# A nanobody on the helices of a DUF4116 protein

The starting design is a nanobody (VHH) that sets all three CDR loops against a helical patch of a DUF4116 domain-containing protein from Mycoplasmopsis cynos. The structures and binding changes here are computed predictions, not experimental observations.

Target (possibly a single domain): MALIAVKQNGLAFEFIDDKLKSNSDVAIEAFKQNGLALQFASESLRNSVLTARYAIVNNPKAIEFTTKKVKKDPEIMCILAKLGTHQKNDPDKILEECEVASNS

Starting binder: QVQLVETGGGLVQPGGSLKLSCAASGSTFRIVIMGWYRQAPGKQRELVATMYRDIIIDSEDSVKGRFTISRDNAKNTVYLQMNSLKPEDTAVYYCNAVVFGRRLVHYWGQGTQVTVSS

Predicted structure:
């Protein structure tokens, strides 16, 4: 039920069971729907590039809820650069391209 | 290439104010982030504040409430309004622009000296 709710409205993440607020599967679905849901995630998820990138690609304002580690991460910087171009409307492509760049 | 020119540094008394400006020229369309760093004598260069478009993405805790970063995207210029200056703020202030191509590249200005002294 929580997964269905956050897929329809990512900000419903605020009201789910606290234990699920550190569950990356539920959180990622919330972030894909509304990146500002990141503000309700646990510190561990807000400090994780693997999860926060979904929020930031959805809405770059989500970066203000991340930690300094995430804010300086090259993958996050790549996402911000791609969003600043004409490629904004394909988040899956942006995430894929920036993941490859960070591994080299 | 991106070139950055800082202005606005100087000598000021404690409690005073300064406004720094940094104009970017060259290949400015690729700039992702602009911001300010500072380096006091004998210390490492440290982040002061950075912006992505109109979003402040990072700001050093010791300057929050006293320093305000702003940006004029049409002029490719970033500003730092510094209020309630303290001797601890004495440093060379550097403008930074982050460009993303095949990798991240940081461009730096030559810096402008800010000295807070009675």
């Amino acid at each position: 039920m929580a997964l269905i709710a956050v897929k329809q409205n990512g900000l419903a993440f605020e009201f789910i069971d606290d234990k699920l607020k550190s569950n990356s599967d539920v959180a990622i679905e919330a972030f894909k729907q509304n990146g500002l849901a990141l503000q309700f995630a646990s510190e561990s998820l807000r400090n994780s590039v693997l999860t926060a990138r979904y929020a930031i690609v959805n809405n770059p304002k989500a970066i203000e809820f991340t930690t300094k580690k995430v804010k300086k991460d090259p993958e996050i910087m790549c996402i911000l650069a791609k969003l600043g171009t004409h490629q904004k409307n394909d988040p899956d492509k942006i995430l894929e391209e920036c993941e490859v760049a960070s591994n080299s | 290439q991106v070139q950055l020119v800082e202005t606005g540094g100087g000598l000021v008394q404690p409690g005073g104010s300064l406004k720094l400006s940094c104009a970017a020229s060259g290949s400015t369309f690729r700039i992702v982030i602009m911001g300010w760093y500072r380096q006091a004598p004998g210390k490492q260069r440290e982040l002061v504040a950075t912006m992505y478009r109109d979003i402040i993405i990072d700001s050093e805790d010791s300057v929050k409430g006293r320093f305000t970063i702003s940006r004029d995207n049409a002029k490719n210029t970033v500003y730092l309004q510094m209020n309630s200056l303290k001797p601890e703020d004495t440093a060379v202030y550097y403008c930074n622009a982050v460009v993303f191509g095949r990798r991240l590249v940081h461009y730096w200005g030559q810096g402008t000296q800010v000295t807070v002294s009675s």

Numbering runs sequentially along each chain, without an antibody scheme. The binder's V32 and I33 (CDR1) and F100 and L104 (CDR3) cover a nonpolar strip formed by target P74, M77, C78 and A81. CDR2 lies alongside, reaching from target L80 and P60 to K68 and K71. Each step modifies the template, meaning the best design so far.

## CDR1 and CDR2 around target M77 and L80

Step 1 is Y52→V/R53→A. Binder Y52 rests against target P60 and L80 and hydrogen bonds to the L80 backbone, while R53 only grazes target L83 and G84. Basically, the pair pushes predicted binding sharply downward, and no reliable pose emerges. Valine has neither the ring nor the hydroxyl of tyrosine, which is the likelier cost, though losing R53 may contribute.

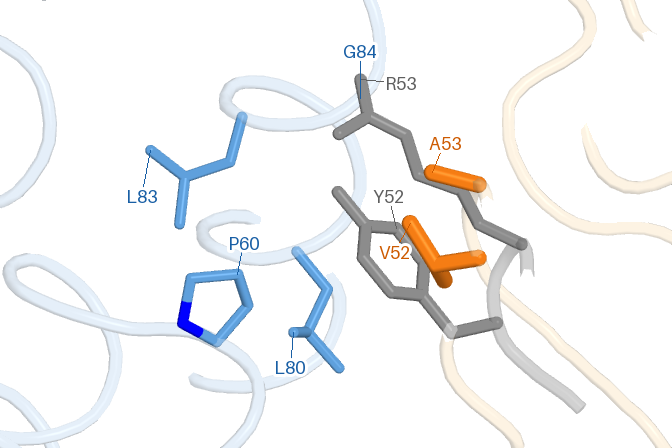
Y52→V/R53→A near target P60, L80, L83 and G84, with old side chains gray, new ones orange and target residues blue. Each close-up shows one of several predicted models, with close polar atoms joined by dashes; only those that persist from model to model count as bonds in the text.

Step 2, I33→N/Y52→I, replaces the same tyrosine along with the isoleucine lying against target M77. With these on the binder, predicted binding is far down versus the template, and the placement is uncertain. Isoleucine cannot make the tyrosine's hydrogen bond, and polar asparagine is probably a poor partner for methionine.

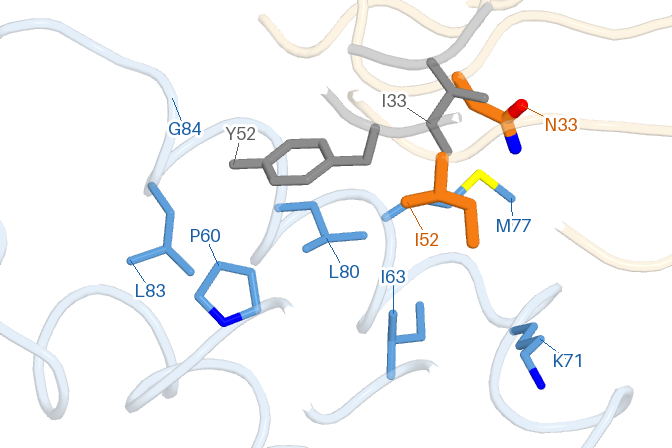
I33→N/Y52→I among target residues including P60, M77 and L80.

Step 3, I33→Y/Y52→N, revisits those contacts with target M77, P60 and L80. The change seems to hurt modelled binding badly, leaving no trustworthy pose. Asparagine can donate a hydrogen bond, but it is probably too short to stand in for Y52.

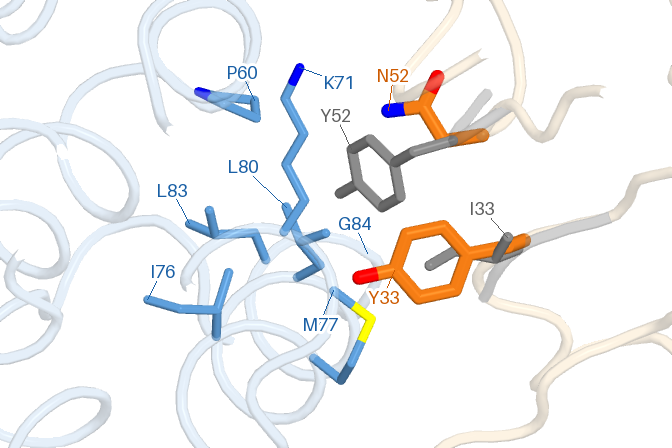
I33→Y/Y52→N laid onto the earlier design's pose, near target P60, K71, M77 and L80.

Step 4 is I33→Y/I56→F. Binder I33 touches target M77, and I56 has no consistent partner. Now, when it comes to this pair, predicted binding gets better, and both replacements enter the template. Y33 lies against target K71, M77 and L80 and hydrogen bonds to the K71 backbone, while F56 just brushes target E64.

A broader nonpolar surface tipped with a hydroxyl makes Y33 the plausible contributor, but neither replacement is tested alone. Its presence here also points toward Y52→N as the trouble in step 3.

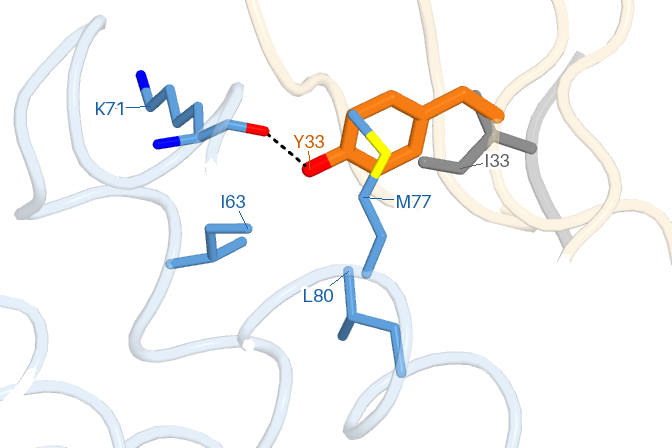
I33→Y beside target I63, K71, M77 and L80.

## The CDR2 edge and the aromatic contacts

Step 5 is I55→W/D58→E. Binder I55 sits on target P60 and K61, while D58 forms a salt bridge with target K68 and leans on K71. Against this target, the pair is predicted to be strongly unfavorable. Yet W55 keeps the same partners, E58 retains the bridge while shifting its packing from K71 to K68, and binder R53 gains a hydrogen bond to the target's L83 backbone. These contacts don't explain so large a drop.

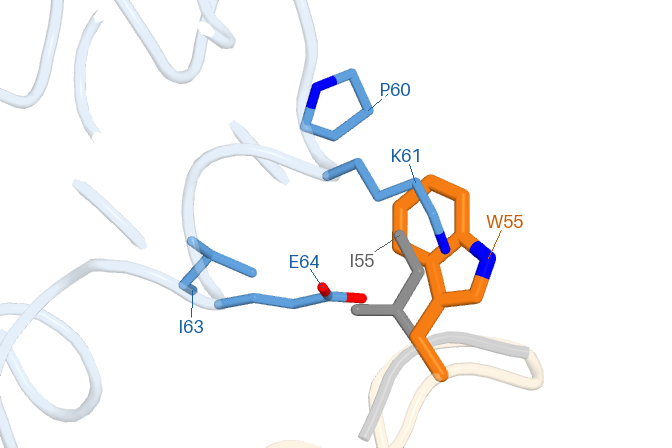
I55→W beside target P60, K61, I63 and E64.

Step 6, Y33→R/I55→V, replaces the ring lying on target K71, M77 and L80 and shortens the side chain over P60 and K61. Basically, it drives computed binding steeply downward, with no dependable pose. Arginine may disrupt things by bringing positive charge into a mostly nonpolar site beside a lysine.

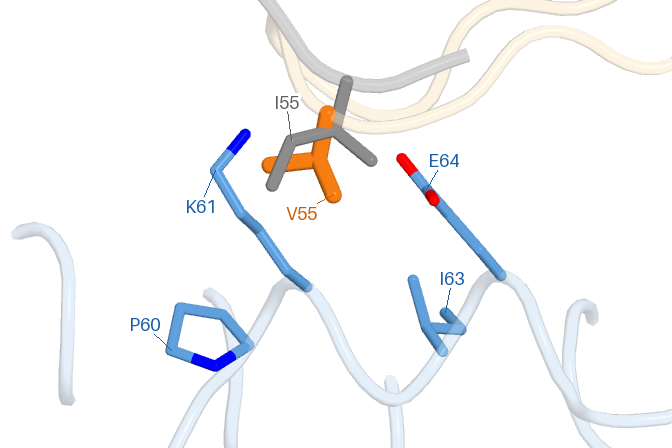
I55→V with target P60, K61, I63 and E64.

Step 7, Y52→F/F100→V, removes the hydroxyl bonded to target L80 and the ring resting on target C78. With these on the binder, expected binding falls far below the template's, and the pose is unresolved. A ring alone may be insufficient at 52, although the smaller residue at 100 could equally be responsible.

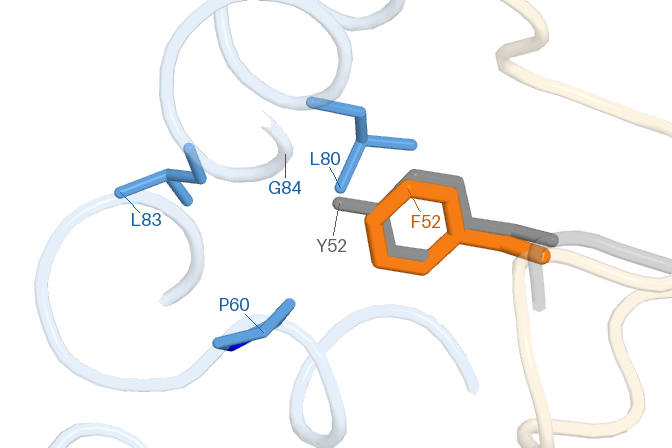
Y52→F near target P60, L80, L83 and G84.

Step 8 is Y33→Q/F56→L. Binder Y33 bonds to the target's K71 backbone, whereas F56 only skims target E64. The change seems to hurt a great deal in the prediction, and no clear placement results. Glutamine offers hydrogen bonding but presumably cannot cover target M77 and L80 as a flat ring does.

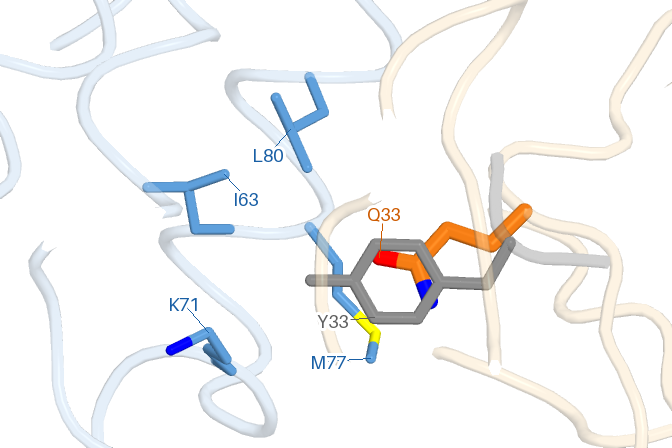
Y33→Q among target I63, K71, M77 and L80.

Step 9, Y33→K/L104→I, alters two binder residues on target M77, with L104 also touching P74. When it comes to this pair, modelled binding gets much worse, without a credible pose. Lysine loses the ring and may repel target K71, while isoleucine's different branching may fit less well.

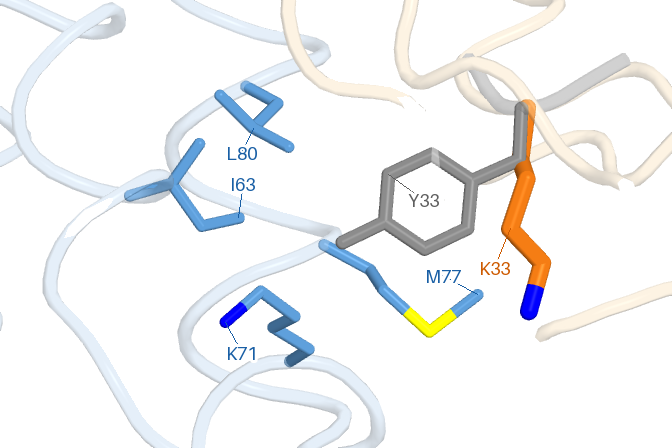
Y33→K next to target I63, K71, M77 and L80.

## The salt bridge to target K68

Step 10, D58→N/F100→L, neutralizes the partner of target K68 and replaces the ring on target C78. The predicted effect is strongly unfavorable. N58 makes only glancing contact with target K68 and K71, and L100 sits on target A81 and K82 instead. Binder D61 picks up a salt bridge to K68, which apparently fails to make up for the lost contacts.

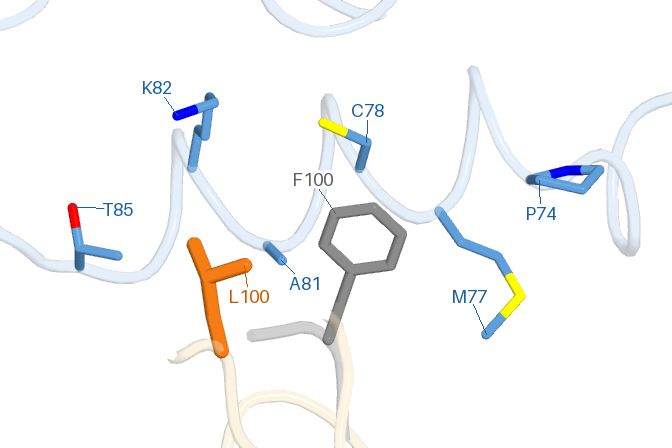
F100→L with target residues including C78, A81 and K82.

Step 11, Y52→N/D58→E, changes the residues that bond to the target's L80 backbone and K68 side chain. Basically, it sends predicted binding a long way down, and the binder cannot be placed with confidence. Both replacements appear in earlier losing pairs, so either could be at fault.

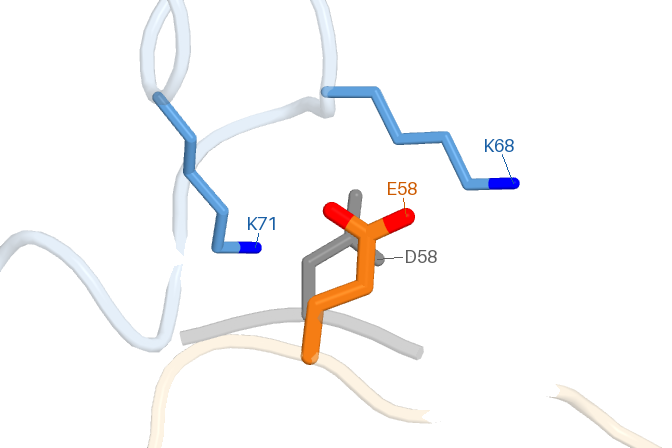
D58→E beside target K68 and K71.

Step 12, F56→I/D58→E, swaps the ring near target E64 and lengthens the acid paired with K68. With these on the binder, computed binding is far down versus the template, with no settled pose. Every pair containing E58 fares badly, suggesting that reach matters as well as charge.

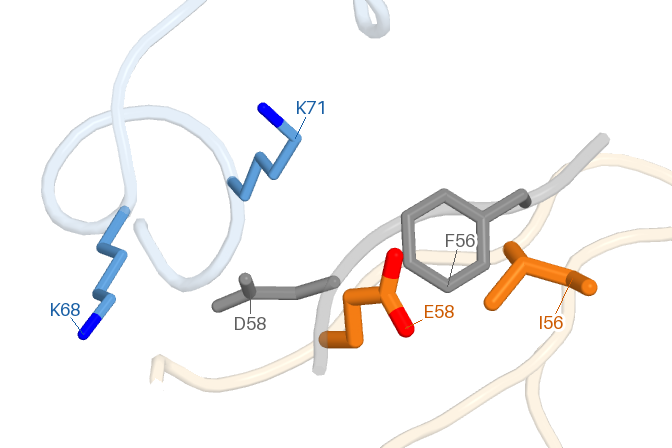
F56→I/D58→E with target K68 and K71.

## The nonpolar surface from target P60 to C78

Step 13, Y33→N/I55→L, replaces the tyrosine on target K71, M77 and L80 and reshapes the contact with P60 and K61. The change seems to hurt predicted binding severely, and there is no reliable structure to inspect. Like the other nonaromatic polar residues tried at 33, asparagine probably packs poorly there, which leaves leucine's effect unclear.

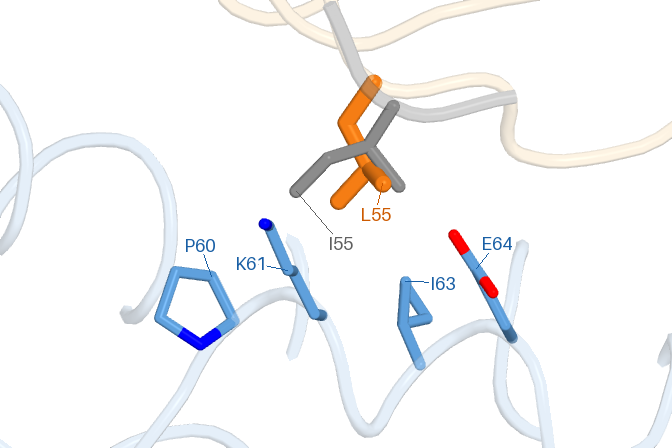
I55→L near target P60, K61, I63 and E64.

Step 14 is I57→E/F100→W. Binder I57 nestles against target I63 and K71, its backbone hydrogen bonding to K71, while F100 covers target C78. The pair is computed to be highly unfavorable and yields no convincing pose. Burying an acid against I63 could be costly, and tryptophan may be too bulky.

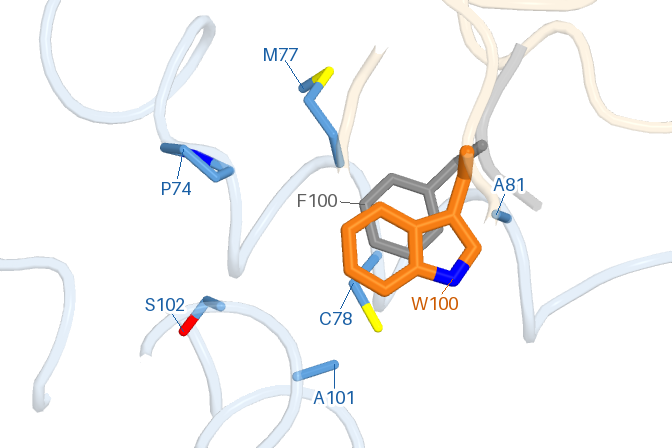
F100→W among target residues including P74, M77, C78 and A81.

Step 15 is V98→A/F100→M, both in CDR3. Binder V98 lightly touches target M77, and F100 rests on C78. When it comes to these replacements, predicted binding gets much worse. A98 has no steady partner, and M100 meets target A81 instead. Reduced coverage of M77 and C78 is a plausible cause.

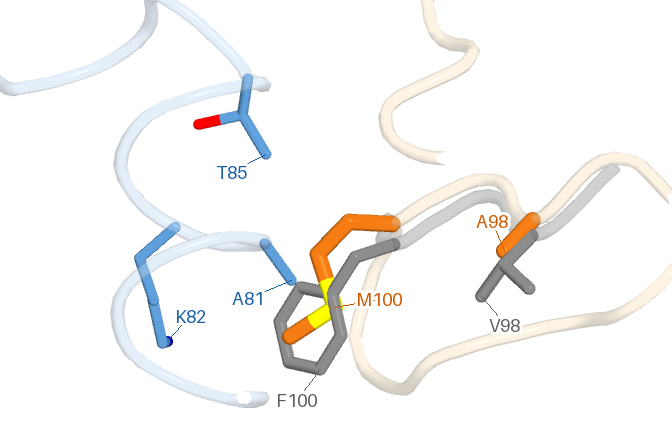
V98→A/F100→M near target A81, K82 and T85, with the old binder laid onto the new pose.

Step 16 is R30→G/V98→I. Binder R30, in CDR1, has no consistent target contact, and V98 just reaches target M77. Basically, the pair pushes predicted binding upward, and both replacements are kept. I98 now rests properly against M77, G30 still has no partner, and binder D58 loses its packing on target K71. Isoleucine's extra carbon may fill a gap, though glycine could also help by changing the loop's shape or removing a charge.

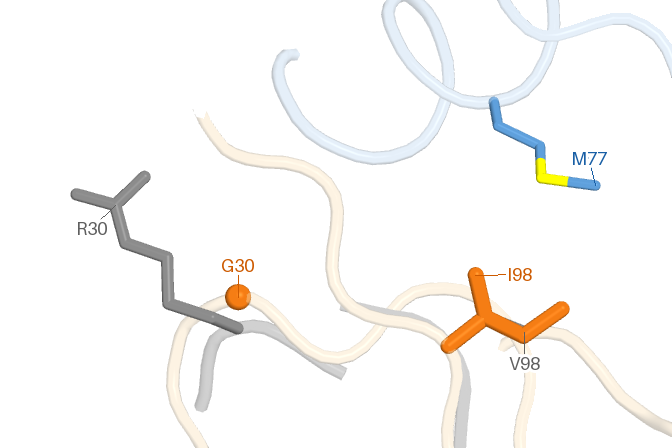
R30→G/V98→I with target M77.

## The whole interface

The best design carries R30→G/I33→Y/I56→F/V98→I, from steps 4 and 16. It is predicted to bind far better than the start, although confidence in its modelled interface is only moderate.

Final binder: QVQLVETGGGLVQPGGSLKLSCAASGSTFGIVYMGWYRQAPGKQRELVATMYRDIFIDSEDSVKGRFTISRDNAKNTVYLQMNSLKPEDTAVYYCNAIVFGRRLVHYWGQGTQVTVSS

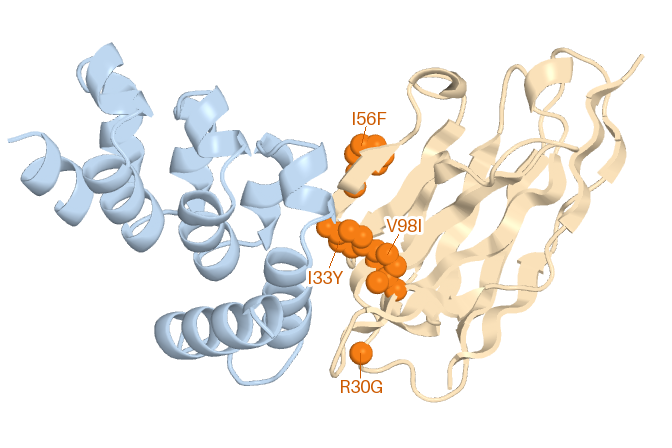
The final complex, with the target pale blue, the binder pale orange and side chains that differ from the start as orange spheres.

The predictions favor nonpolar coverage of target M77 and L80, secured by hydrogen bonds to the target's backbone. Tyrosines at binder positions 33 and 52 supply both. Around them, the favored binder has V32, I98 and L104 against target M77, F100 on C78, I55 over P60, K61 and E64, and I57 against I63 and K71. At the edges, binder F29 meets target T85, and a short acid, D58, pairs with target K68. Binder K64 also lies near that lysine, a possible repulsion left untested. G30 and F56 come along without a clear contact role.

The predictions disfavor designs that give up either tyrosine, replace I55 or F100, put charge at 57, or lengthen or neutralize D58. Because every replacement comes in a pair, these preferences for individual positions remain inferences. The favored pattern keeps the existing CDR2 anchors and adds well-fitting bulk around target M77.